Biochemist: A binder here has to cover a mostly hydrophobic patch of strands and loops, with few polar side chains to set its orientation. What are the molecules?

Structural biologist: The target is an MD-2-related lipid-recognition domain-containing protein from spider mites (Tetranychidae), and the binder is a nanobody, numbered sequentially. Structures and binding effects are computed, with no experimental test.

Biochemist: The target sequence is MYNQLYLLLSTLLISTCSALEYRDCGNGQVKGIKVDVCDSDQETCVLTKGKPFQVELDFIPEHDADSVTFHVSSLVFGFPVELPVENNDACGQNLIECPVKAGKRTKFTYEGKVDEAIPMSSVTVVFNLKSGDTELACVESDLELQDPTPEDKKEDEQLTHQEL

The starting nanobody is QVQLQESGGGLVQPGGSLRLSCAASGRTSRKIIASWFRQAPGKEREFVAVARFPSGNAFYADSVQGRFTVSRDDAKNTVYLQMNSLKPEDTAVYYCAIMFRDPYGNYDDYWGQGTQVTVSA

Here is the predicted structure of the unmutated complex.
């Protein structure tokens, strides 16, 4: 009995590792983030510049909303730099069930891509969901970046502690 | 110690051009990351551009893409911002920032004091 219960608890502890570690910059609305190219058993999520990846953000909004926009920024010298998003209308693209209802667990999905021109090998990303001026969710996460091919941009020294 | 000094700002008409310089005094590195920021009156400082040298790979804010170019003259230890097709909304104090690894492996950010750019009809 106890040995099997211990094994079940150990299995449950392993299965509770998150796919992407994040920090809440909102009011606790976000309950989890998954990224398709990142496994839950990895210590660090590594994204390939120029290659698409799928994000799933799970949250409980505090406000009803008829419209949802999403916004992605990275920090450069400590300042947020908004990454280009051609269409940030989450409702219009069916990236989220709209209208959003306060208290209802809601899933947002998105195909992301890191611009190949980004010179850093690691970035802090801030992701927001908004309705007008109302914030629905905010998360901050540290991401590691790798190049898709060998190029001259690898001859520059990296500004992170991860240059091995 | 490294100190950065911006220059080349001034008054220019819409559609005009300016080249800003960011001269580093003191020892830097052949490999650097350089960035430009600007601060308009009553606004927070915002990102303009970032580039890695010597490769020259660069990323620009949408508002300046295709109009501004970052470059470096390694022999003069100077980073440049070429600003073309200037608009009144480009009016700001422009700051350069440089990061590099010192011989002991440490990283520090170095900031200039800013240069005023005014675009006015």

How do they meet?

Structural biologist: Binder S35, F37, A97, M99, D109 and W111 surround target F77. Binder R45 reaches target F79, binder F47 covers target V76 and V81, and CDR2 lies against the loops holding target L83 and P119.

Biochemist: What about binder N57->F in CDR2, with F100->S and Y107->F in CDR3? None of the original residues has a steady contact.

Structural biologist: The predicted effect is negative. This variant has no reliable binding mode, and the starting contacts don't explain why.

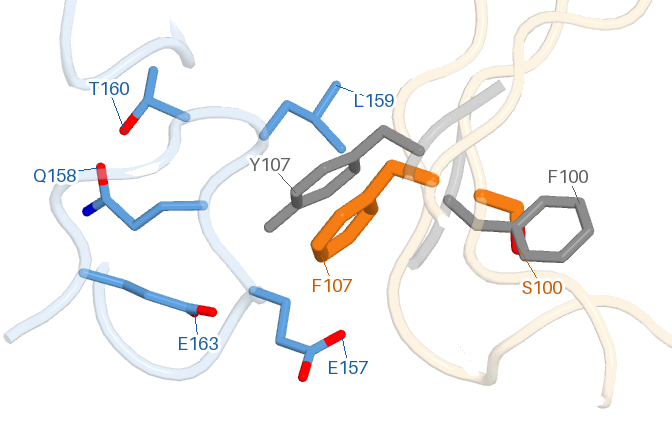
Y107->F and F100->S are overlaid on the earlier pose near target E157 to T160, with old side chains gray, new ones orange and target residues blue. Each close-up shows one of several predicted models, with close polar atoms joined by dashes; a bond that most other predictions lack is treated as absent in the text.

Biochemist: Take S35->I in CDR1, R52->W in CDR2 and M99->F. S35 and M99 touch target F77, and R52 touches target P119.

Structural biologist: Together they have a strongly negative predicted effect. No convincing complex forms, perhaps because larger hydrophobic groups crowd an already occupied interface.

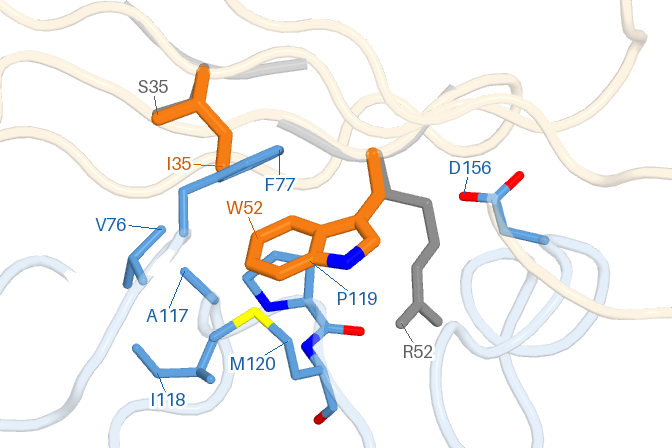
R52->W and S35->I are placed on the earlier pose beside target V76, F77 and P119.

Biochemist: And K31->Q and I33->S in CDR1, with F59->Y in CDR2? K31 grazes target D156, I33 grazes target F77, and F59 rests on target L83, P84 and I118.

Structural biologist: The prediction is sharply negative, and the pose becomes uncertain. Added hydroxyls may suit these nonpolar neighbors poorly, though no substitution is isolated.

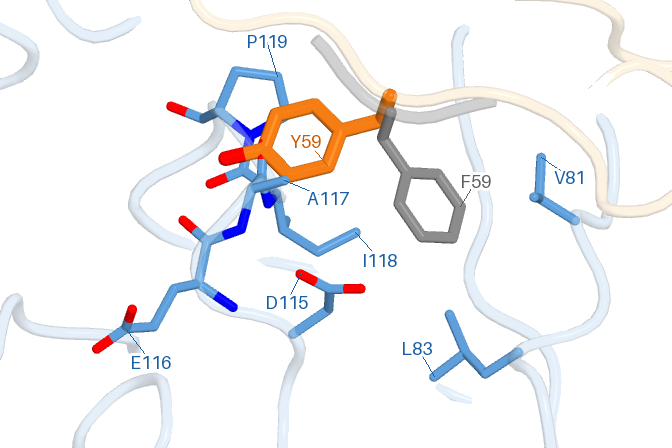
F59->Y is superimposed on the earlier pose near target V81, L83 and I118.

Biochemist: What of A97->W, I98->W and Y107->W in CDR3? A97 sits against target F77, I98 only brushes it, and Y107 has no regular partner.

Structural biologist: I see a large negative predicted effect, with no dependable placement. Tryptophan at 97 could fill the space that target F77 needs.

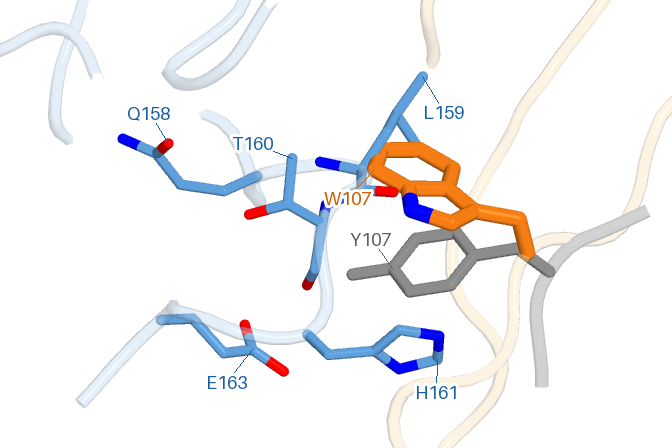
Y107->W appears on the earlier pose beside target Q158 to H161.

Biochemist: Consider I33->E, with A58->G in CDR2. The old residues lightly touch target F77 and A117, respectively.

Structural biologist: For this pair the predicted effect is very negative, and no clear pose emerges. A carboxylate beside an aromatic face may be costly, and glycine may loosen the backbone.

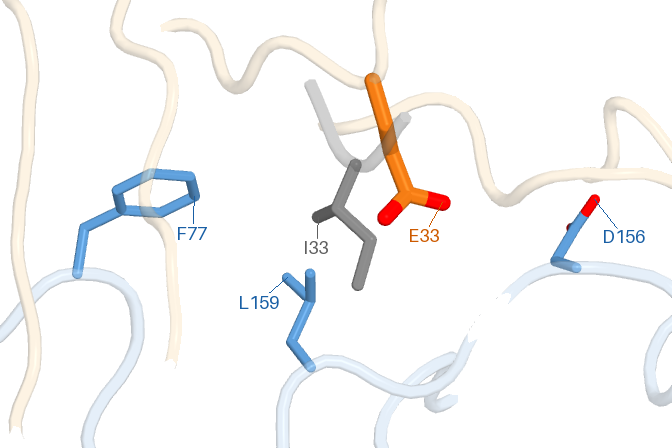
I33->E is overlaid on the earlier pose near target F77, D156 and L159.

Biochemist: How about K31->R, N57->D and D109->L in CDR3? K31 skims target D156, N57 lacks a steady partner, and D109 contacts target F77.

Structural biologist: The predicted effect is strongly negative. Leucine looks a natural neighbor for phenylalanine, yet the complex is poorly defined, and the contacts offer no explanation.

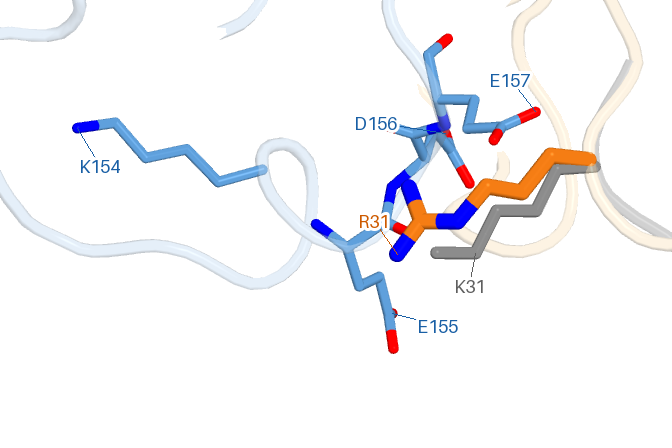
K31->R is set on the earlier pose beside target K154 to E157.

Biochemist: Suppose D109->L accompanies I33->W and M99->Y. All the old residues touch target F77, I33 only faintly.

Structural biologist: Again the prediction is heavily negative, without a trustworthy pose. The new rings may be too bulky to fit around target F77.

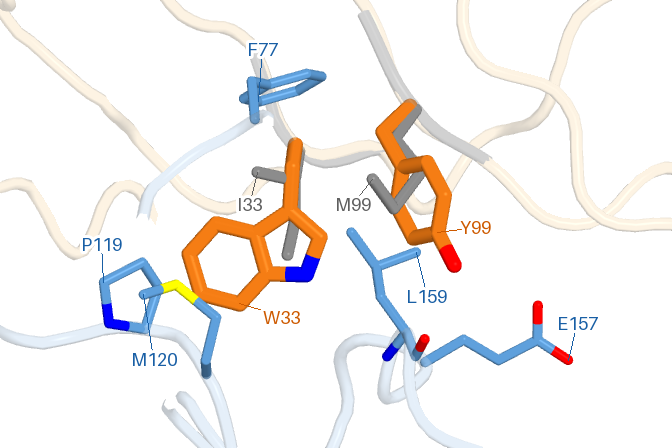
I33->W and M99->Y are superimposed on the earlier pose near target F77, P119 and M120.

Biochemist: What happens with F53->D in CDR2 and R101->F in CDR3? Neither old residue consistently meets the target.

Structural biologist: A large negative effect is predicted, and the binder's position is unresolved. These residues might support its loops, but the contacts cannot tell us.

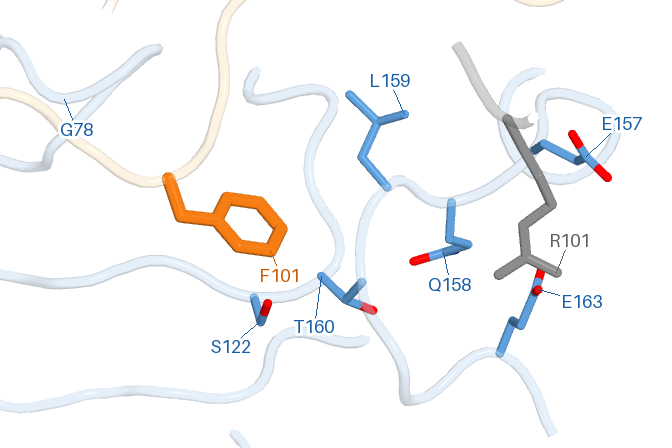
R101->F is placed on the earlier pose near target G78, S122 and E157 to T160.

Biochemist: And A34->S in CDR1 with Y107->N? Neither starts with a steady contact.

Structural biologist: The predicted effect is positive, so this replaces the starting sequence as the best design so far. The pose shifts, S34 brushes target F77, and N107 has no regular partner. The gain may come from how the binder seats itself, with neither substitution separately credited.

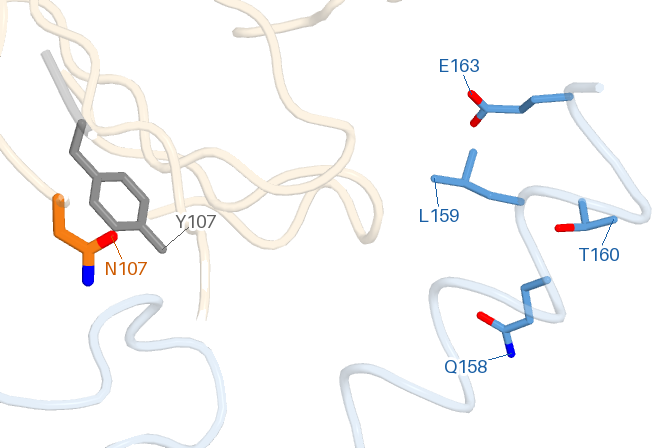
Y107->N is shown near target Q158, L159, T160 and E163.

Biochemist: From that design, take R52->D, I98->V and D109->F. R52 now forms a salt bridge with target D147, touches target P119 and lies near the like charge of target K49. D109 contacts target F77, and I98 grazes it.

Structural biologist: This variant comes out negative in the prediction. D52 still touches target P119, while V98 and F109 preserve the contacts with target F77. The salt bridge is gone, and D52 might repel target D147, though the other substitutions could contribute.

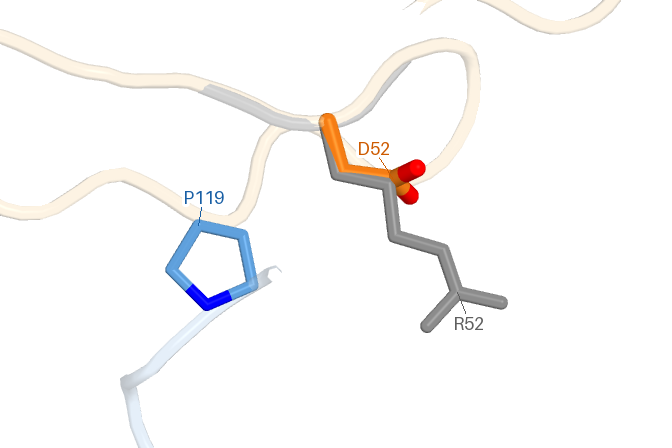
R52->D is shown beside target P119, with the old binder overlaid on the new pose.

Biochemist: What about I33->Y, with V50->N in CDR2? I33 now lies against target F77 and M120, and V50 against target V76, P119 and M120.

Structural biologist: Their predicted effect is strongly negative, leaving no credible pose. Compact hydrophobic side chains probably fit here better than a large ring or an amide.

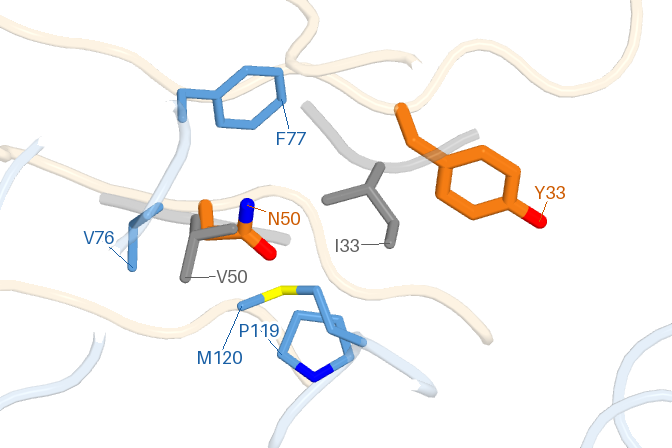
I33->Y and V50->N are set on the earlier pose among target V76, F77, P119 and M120.

Biochemist: Then I32->T in CDR1, R52->G and M99->R? I32 has no steady partner, R52 sits by target K49, P119 and D147, and M99 touches target F77.

Structural biologist: Here the predicted effect is positive, giving a new best design so far. T32 has no lasting contact, G52 just grazes target P119, and R99 lies against target F77. The salt bridge is therefore dispensable in this combination. Glycine may relieve crowding and repulsion from target K49, while arginine offers a flexible chain for packing.

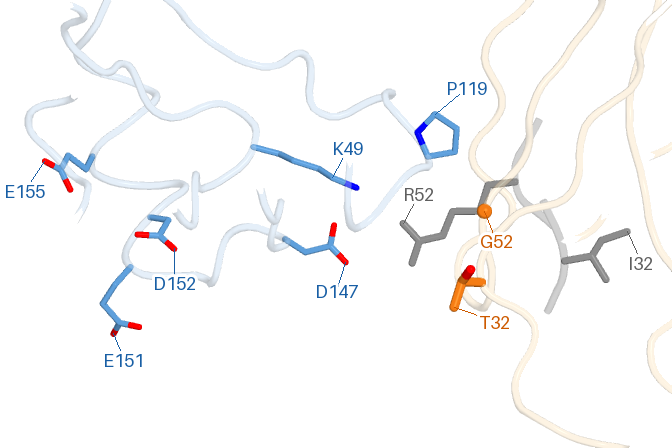
R52->G and I32->T are shown with target K49, P119 and D147.

Biochemist: On that background, what do P54->D and S55->N in CDR2 do with D109->E? Only D109 has a steady contact, with target F77.

Structural biologist: The combination has a positive predicted effect and becomes the best design so far. N55 hydrogen-bonds to the backbone of target P119, E109 keeps the contact with target F77, and D54 has no steady partner. The new bond plausibly helps anchor CDR2, although its contribution isn't isolated.

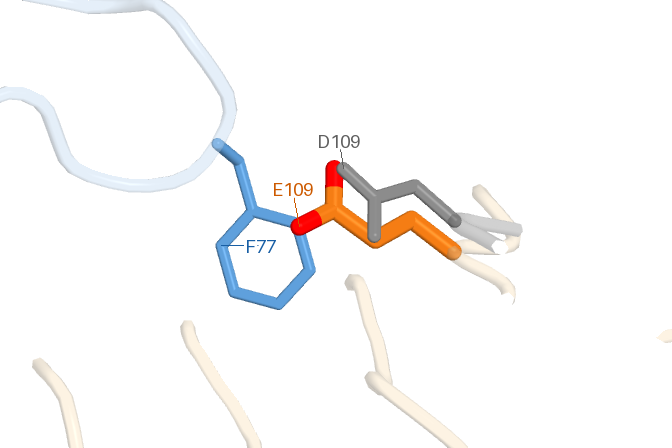
D109->E is shown beside target F77.

Biochemist: What of N55->F with I98->F? N55 makes that backbone bond, and I98 brushes target F77.

Structural biologist: The prediction is strongly negative, with no well-defined complex. Phenylalanine cannot supply the side-chain hydrogen bond, which may account for part of the loss.

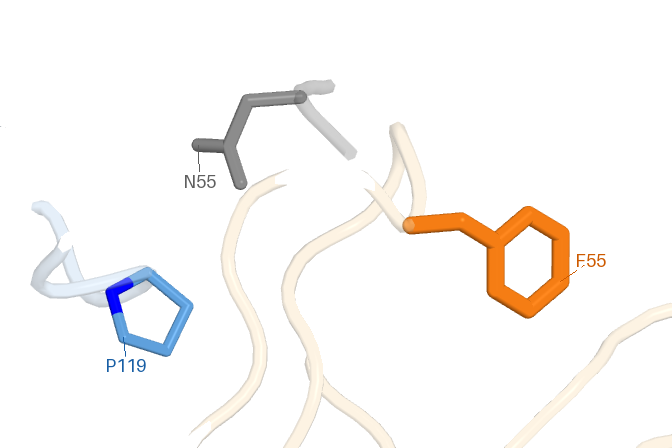
N55->F is overlaid on the earlier pose beside target P119.

Biochemist: And G52->Y, N55->L and I98->L? G52 skims target P119, N55 bonds to its backbone, and I98 skims target F77.

Structural biologist: A large negative effect is predicted, and no reliable pose remains. Leucine also lacks the amide, and tyrosine may crowd position 52.

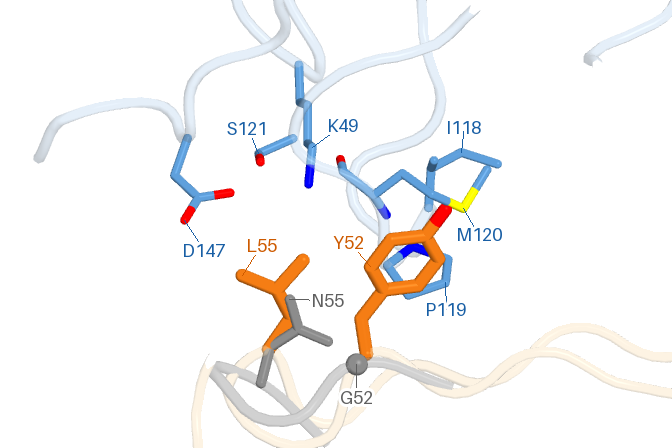
N55->L and G52->Y are placed on the earlier pose near target K49, P119, M120 and D147.

Biochemist: Which design is best overall?

Structural biologist: The one carrying I32->T, A34->S, R52->G, P54->D, S55->N, M99->R, Y107->N and D109->E. Its predicted binding is far better than the starting design's, with moderate confidence in the interface.

Its sequence is QVQLQESGGGLVQPGGSLRLSCAASGRTSRKTISSWFRQAPGKEREFVAVAGFDNGNAFYADSVQGRFTVSRDDAKNTVYLQMNSLKPEDTAVYYCAIRFRDPYGNNDEYWGQGTQVTVSA

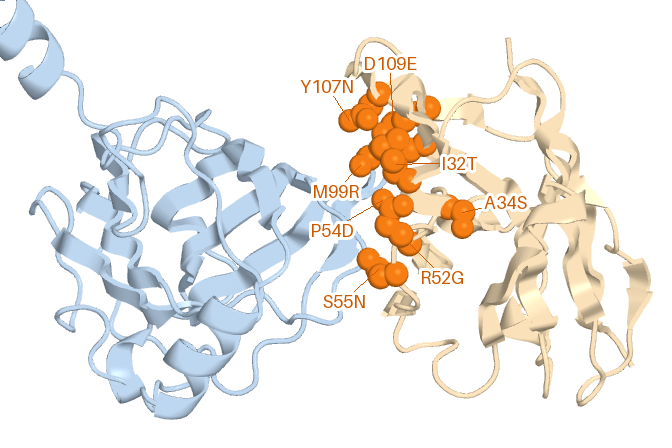
The whole final complex has the target pale blue, the binder pale orange and the substituted side chains as orange spheres.

Biochemist: So what does this target want from a binder?

Structural biologist: The predictions favor enclosing target F77 with small binder residues at 35 and 97, hydrophobic I33, aromatic F37 and W111, and flexible, charged R99 and E109. Binder R45 and F47 extend coverage to target F79 and V81, V50 meets target V76 and M120, and F59 meets target L83 and P84. In CDR2, they favor glycine at 52 and asparagines at 55 and 57, with N57 hydrogen-bonding to the backbone of target E116 and A117.

Because substitutions come in groups, individual preferences remain inferences. Still, the predictions argue against adding bulky hydrophobic groups around target F77, replacing binder I33, V50 or I98, or giving up the amides that engage the target's backbone.